The nanobody studied here covers a patch of beta strands and neighboring loops on a carboxypeptidase regulatory-like domain-containing protein from Sphingobacteriaceae. Its CDR3 runs alongside one strand, while CDR1, CDR2 and a few framework residues meet the adjacent surface.

Target sequence: MRNLLSLFVFLLMACFTLKPNQKVKQGICGTVLLKQGNQMPGPGRAIANGQPVIREIVIYKLTNISEVKNSNGIFSAIKTAWVAKTTSNAKGWFEVALPAGQYSVFIIEKEGLYANYFNGKGSINPVEVLPDSLTHKDIYISNKAVF

Starting nanobody: EVQLVESGGGLVQPGGSLRLSCAASGRTSSIFVMAWYRQAPGKGRELVAGILRNDITSYADSVKGRFTISRDNAKNTLYLQMNSLRPEDTAVYYCVALSSSTTSTFLQDDASFDYWGQGTLVTVSS

This is the structural model for those sequences.
Amino acid sequence: MRNLLSLFVFLLMACFTLKPNQKVKQGICGTVLLKQGNQMPGPGRAIANGQPVIREIVIYKLTNISEVKNSNGIFSAIKTAWVAKTTSNAKGWFEVALPAGQYSVFIIEKEGLYANYFNGKGSINPVEVLPDSLTHKDIYISNKAVF
Amino acid sequence: EVQLVESGGGLVQPGGSLRLSCAASGRTSSIFVMAWYRQAPGKGRELVAGILRNDITSYADSVKGRFTISRDNAKNTLYLQMNSLRPEDTAVYYCVALSSSTTSTFLQDDASFDYWGQGTLVTVSS
Repeated sequence: MRNLLSLFVFLLMACFTLKPNQKVKQGICGTVLLKQGNQMPGPGRAIANGQPVIREIVIYKLTNISEVKNSNGIFSAIKTAWVAKTTSNAKGWFEVALPAGQYSVFIIEKEGLYANYFNGKGSINPVEVLPDSLTHKDIYISNKAVF
Repeated sequence: EVQLVESGGGLVQPGGSLRLSCAASGRTSSIFVMAWYRQAPGKGRELVAGILRNDITSYADSVKGRFTISRDNAKNTLYLQMNSLRPEDTAVYYCVALSSSTTSTFLQDDASFDYWGQGTLVTVSS
């Protein structure tokens, strides 16, 4: 009787303690937001932060615009290697553990890979991961309002 | 459940070509990634090439320009065309798949893949 009750309580506590550890200590984190139309925050306007969305995210080694085929903001024929995959949750949040290094962050779409930004050197959605730290990178999707 | 069966391995001379096939069956609609891993004698497993559900591909540096991954969705079959083969390509080649239910995965880690075939041996030797 007592041993069965103790085992039952242990199994319940084990179920709680066996949940996956979601504490990523080194890598990338952020939020994926779908923007409706071309609404950007500005003086005197309501902030349009977009809708958090569930999206599949693929991380490549740092990728330059010269290393891809670009068709209207959708990238293909990526010359660099993929490194990791993650998926945002219902609040749009994602986390992915990565070695220290430089990466490019893409959203997987039907037609190819989407990214919302490249810098002055042509690096696509660049992120640097430093030892023992999370780098915050929000991703905005603005070219497909609803599917 | 997904089942993966490789074929097409064999003995080939350096500079030769082989085409590996991987027949997928079961709940294949849940697959996010398919890929080829290889393991040389006495070595760890390494990612060779992969393909996403939207047909975007990725290759290890050691095989770029020589190997081509492709997929026939009607036949649920993954291919690896291997050209300009070298002795260092000698390995057991595994077809692998990852389900879309996984929230975060390091694709360079063989433990990340849910489904594995039995492997097919490729030997490159004169």

All structures and binding changes are computed predictions, not measurements. Numbering is sequential along each chain, with no antibody scheme. Each candidate is built from and compared with the template, the best design so far, and every replacement is in the binder.

## Candidate 1

Binder Thr103 hydrogen-bonds through its backbone to target Thr86 and Thr87. What does T103V do?

Predicted affinity increases, and this becomes the template. Val103 keeps both bonds, and binder Ser104 now rests against target Thr86. Valine's preference for extended backbones may suit this strand pairing.

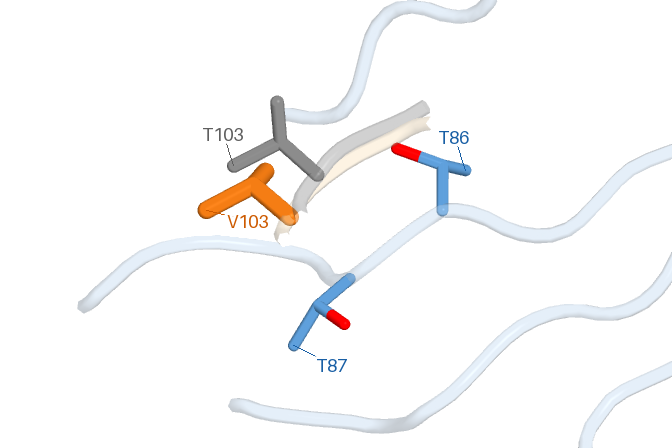
T103V by target Thr86 and Thr87, with the old binder overlaid on the new pose (old side chain gray, new orange, target blue). Dashes in these pictures mark polar contacts in a single prediction; the description keeps to bonds found in a majority of the models.

## Candidate 2

What follows from N54L, given that Asn54 hydrogen-bonds to the target backbone at Glu109 and Gly112?

The modelled interaction gets weaker. Leu54 lies against target Gly112, binder Leu52 gains target Val58, and binder Ile56 loses target Ser76. The new packing probably fails to repay the lost bonds.

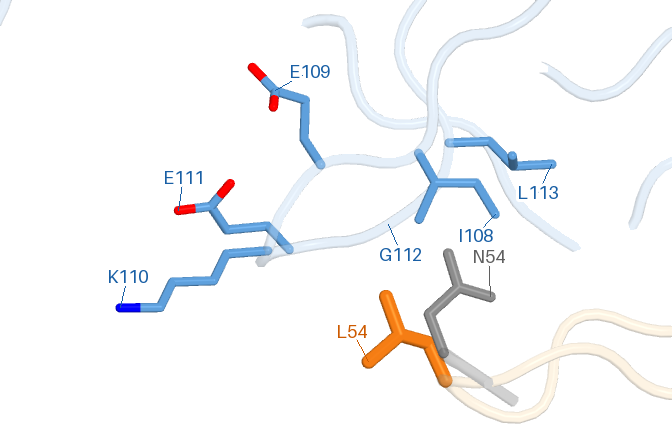
N54L beside target residues Ile108 through Leu113.

## Candidate 3

Binder Val103 bonds to target Thr86 and Thr87, while binder Leu107 nestles against target Trp82 through Lys85, pairing backbones with Val83. How do V103E and L107R fare?

Predicted affinity decreases sharply, and no reliable pose emerges. Burying a charge at 107 could be costly, though either replacement may be responsible.

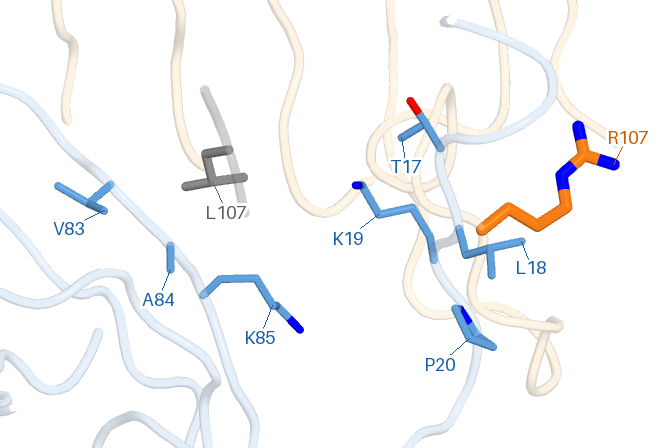
L107R overlaid on the template's pose, near target Val83, Ala84 and Lys85.

## Candidate 4

Binder Ser58 touches target Trp82 and bonds to its backbone. What if S58N accompanies L107T, which replaces the leucine covering target Trp82 through Lys85?

The pair is predicted to diminish binding greatly. The binder cannot be placed with confidence; threonine may be too small and polar to stand in for leucine.

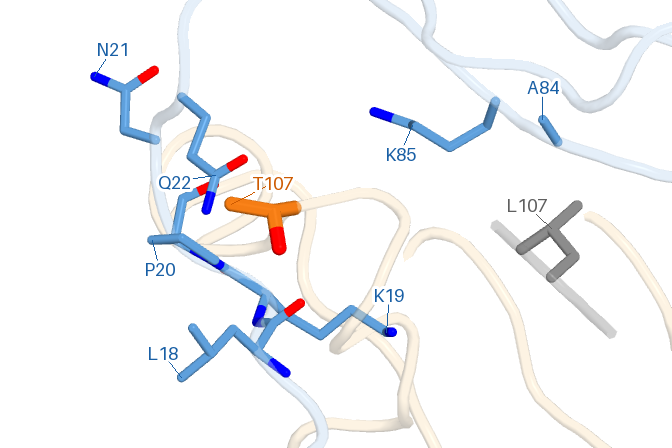
L107T overlaid on the template's pose, near target Ala84 and Lys85.

## Candidate 5

Binder Phe32 lies against target Glu56, Lys85 and Ile108, and binder Arg53 forms a salt bridge with that glutamate. What comes of F32N with R53K?

The modelled interaction gets much weaker, leaving the pose uncertain. Lysine retains the charge, so the loss may reflect the missing aromatic ring, arginine's geometry, or both.

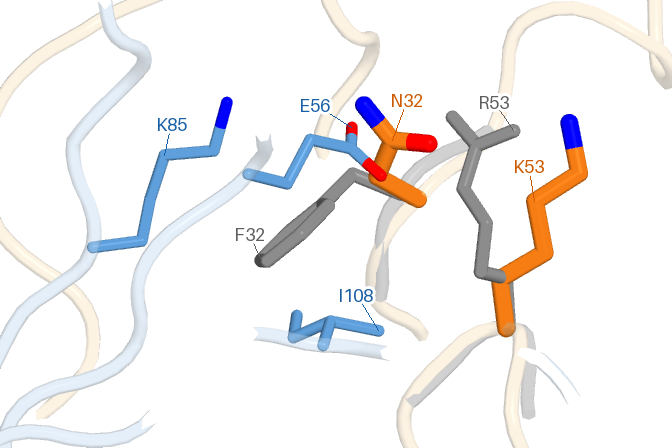
F32N and R53K overlaid on the template's pose, with target Glu56, Lys85 and Ile108.

## Candidate 6

R53Y and V103L alter the residues bonded to target Glu56 and to target Thr86 and Thr87, respectively. How does the design respond?

Predicted affinity falls steeply, with no dependable pose. Tyrosine cannot form the salt bridge, a plausible cause, although the leucine may contribute.

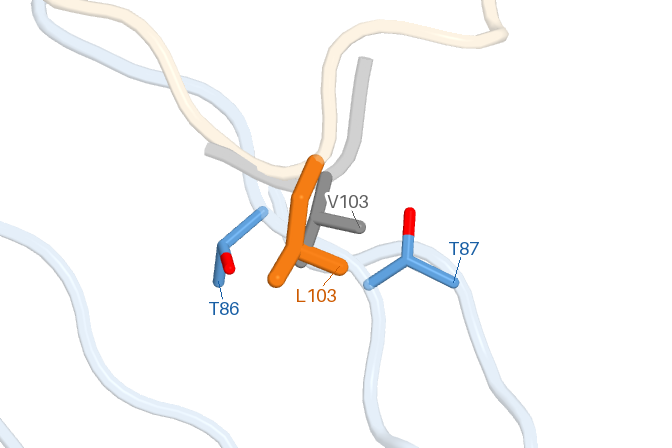
V103L beside target Thr86 and Thr87.

## Candidate 7

Binder Ile51 only grazes target Trp82. What is the effect of I51T?

Predicted affinity is essentially unchanged, and the template stays. Thr51 remains just as peripheral. Shifts elsewhere may cancel out: binder Thr57 gains a bond to target Tyr60, for example, while binder Asn54 loses one to target Gly112.

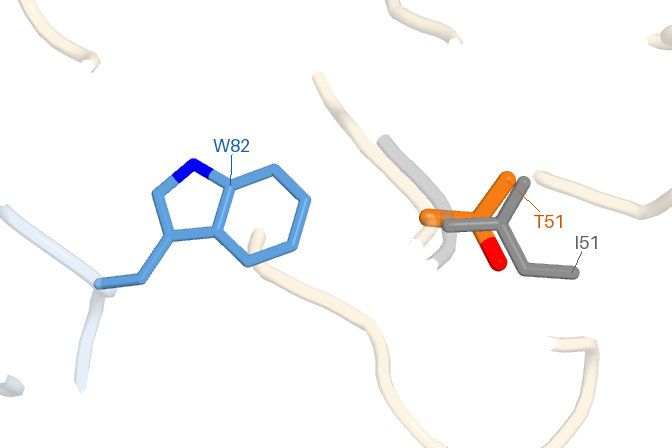
I51T beside target Trp82.

## Candidate 8

Binder Asn54 bonds to the target backbone at Glu109 and Gly112, and binder Ser58 does so at Trp82. What happens with N54L and S58N together?

They are predicted to boost binding, and both enter the template. Leu54 lies along target Lys110 through Gly112, while Asn58 hydrogen-bonds to target Trp82 and the Thr80 backbone. Since N54L alone is unfavorable, Asn58 appears to make the difference, perhaps through its longer reach, though it may need Leu54 alongside.

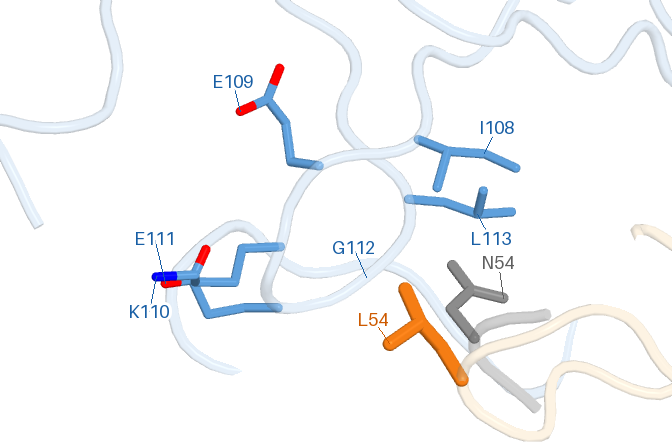
N54L with target residues Ile108 through Leu113.

## Candidate 9

Binder Val33 contacts target Trp82, and binder Thr105 pairs backbones with target Lys85. Where do V33T and T105P lead?

The modelled interaction becomes far weaker, and its geometry is unresolved. Proline lacks an amide hydrogen and may break the strand pairing; added polarity at 33 could also hurt.

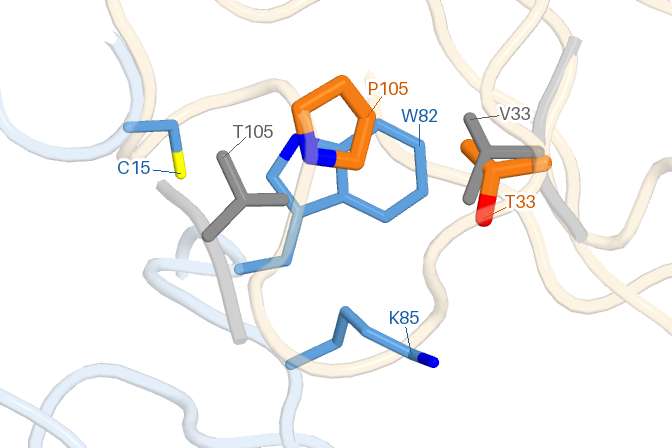
T105P and V33T overlaid on the template's pose, near target Trp82 and Lys85.

## Candidate 10

Binder Asn58 bonds to target Thr80 and Trp82, and binder Val103 to target Thr86 and Thr87. What do N58S and V103P bring?

Predicted affinity decreases greatly. Ser58 trades asparagine's bonds for one to the Trp82 backbone, and Pro103 keeps valine's. Binder Leu98 takes over from Leu107 against target Lys85. Both the shorter reach at 58 and proline's rigidity may matter.

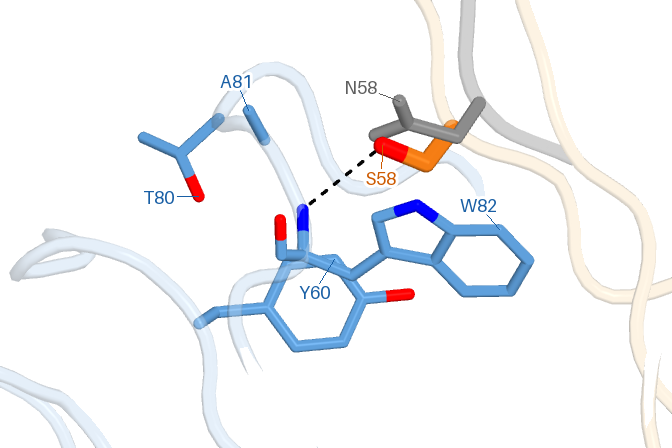
N58S among target Tyr60, Thr80, Ala81 and Trp82.

## Candidate 11

With binder Arg53 bridging to target Glu56 and binder Val103 bonded to target Thr86 and Thr87, how do R53T and V103S perform?

They are predicted to diminish binding severely. Ser103 preserves the backbone bonds, but Thr53 exchanges the salt bridge for contact with target Ile108. The lost charge pair is the likelier cause.

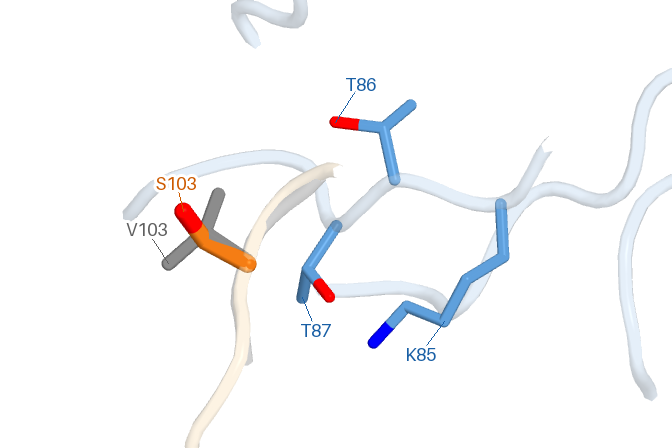
V103S beside target Lys85, Thr86 and Thr87.

## Candidate 12

Binder Val33 sits against target Trp82, whereas binder Phe113 has no consistent target contact. What results from V33A and F113Y?

The modelled interaction gets stronger, making this the template. Ala33 still meets Trp82, and Tyr113 brushes it. Binder Asn58 swaps its earlier bonds for one to the Trp82 backbone. The tryptophan may fit more comfortably, but neither replacement can be credited alone.

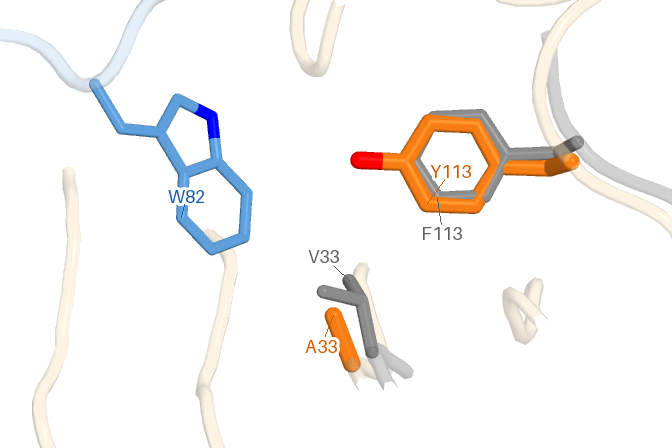
V33A and F113Y around target Trp82.

## Candidate 13

Binder Phe32 covers target Glu56, Lys85 and Ile108, and binder Ser104 touches target Thr86. What do F32K and S104K do?

Predicted affinity drops heavily, and no trustworthy pose is found. Repulsion from target Lys85 and lost aromatic packing are both possible reasons.

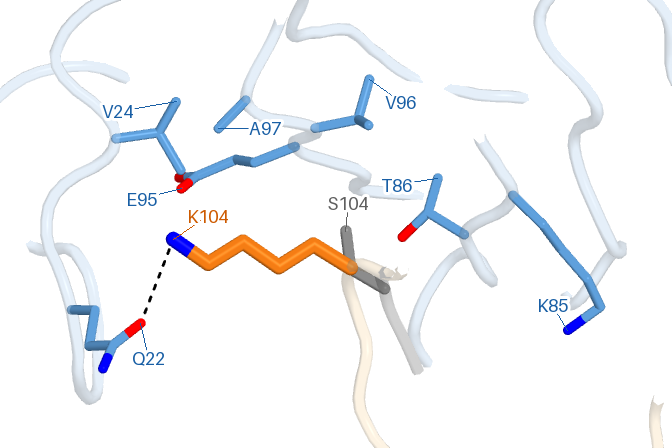
S104K near target Lys85, Thr86 and Glu95 through Ala97.

## Candidate 14

Binder Val103 now bonds to target Thr87, and binder Tyr113 skims target Trp82. How does V103P with Y113F compare?

The modelled interaction weakens. Pro103 loses those bonds and only brushes target Lys85, Phe113 makes no steady contact, and binder Gln108 stops packing against Trp82. Proline may disturb the strand pairing, though its effect is not isolated.

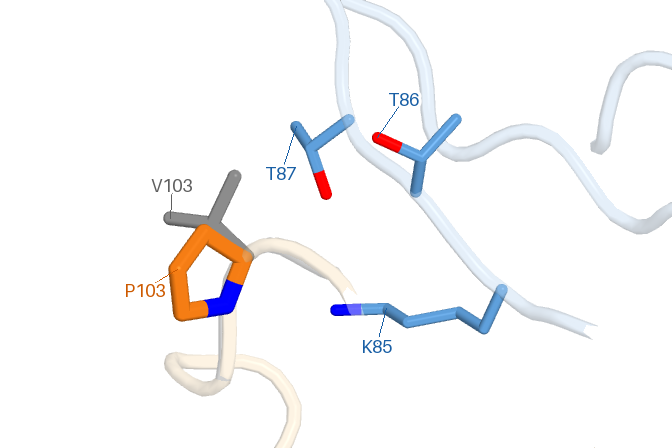
V103P beside target Lys85, Thr86 and Thr87.

## Candidate 15

What about I51T with S104K, where binder Ile51 grazes target Trp82 and binder Ser104 rests on target Thr86?

A large decrease in predicted affinity follows. Thr51 stays marginal, Lys104 hardly reaches target Lys85 and Thr86, and binder Ala33 loses Trp82. I51T is neutral on an earlier template, which points to lysine's bulk or charge.

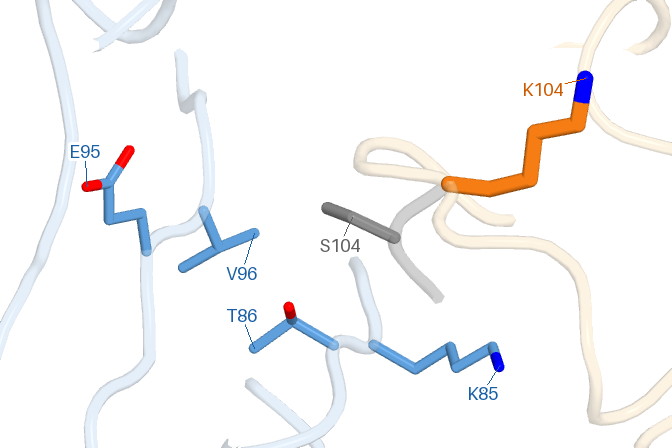
S104K among target Lys85, Thr86, Glu95 and Val96.

## Candidate 16

Binder Leu107 fits against target Trp82 through Lys85 and pairs backbones with Val83. What does L107W change?

This single replacement is predicted to diminish binding greatly. No convincing pose remains, suggesting that tryptophan is too bulky here.

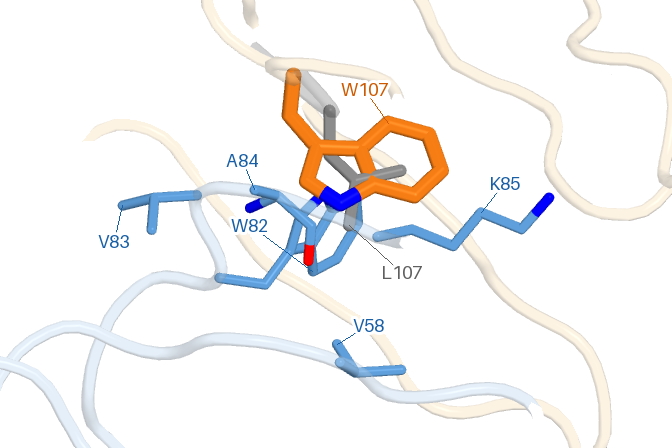
L107W near target Val58 and Trp82 through Lys85.

## What the target favors

Candidate 12 is the best design overall, carrying V33A, N54L, S58N, T103V and F113Y, with a modelled interaction far stronger than the starting design's.

Final nanobody: EVQLVESGGGLVQPGGSLRLSCAASGRTSSIFAMAWYRQAPGKGRELVAGILRLDITNYADSVKGRFTISRDNAKNTLYLQMNSLRPEDTAVYYCVALSSSTVSTFLQDDASYDYWGQGTLVTVSS

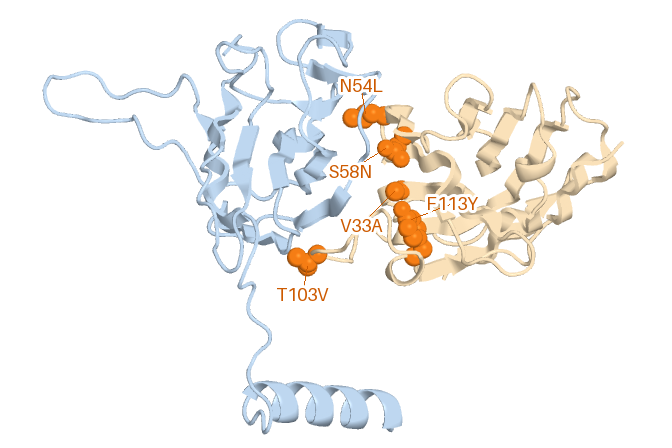
The final complex, with the target pale blue, the binder pale orange and side chains that differ from the start as orange spheres.

The predictions favor a CDR3 whose backbone at 103, 105 and 107 pairs with target Thr87, Lys85 and Val83, with valine at 103, a small residue at 104 and leucine at 107. Target Trp82 is the other focus, surrounded by binder Ala33, Leu47, Leu52, Asn58, Leu107 and Gln108. Near target Glu56, the preferred binder residues are aromatic Phe32 and salt-bridging Arg53. Binder Leu54 is favored only together with Asn58, and Ala33 and Tyr113 are supported as a pair.

The predictions disfavor tryptophan at binder position 107. Less certainly, because the evidence comes from paired replacements, they also argue against polar or charged residues at 32 and 107, lysine at 104, proline in the pairing strand, and giving up Arg53.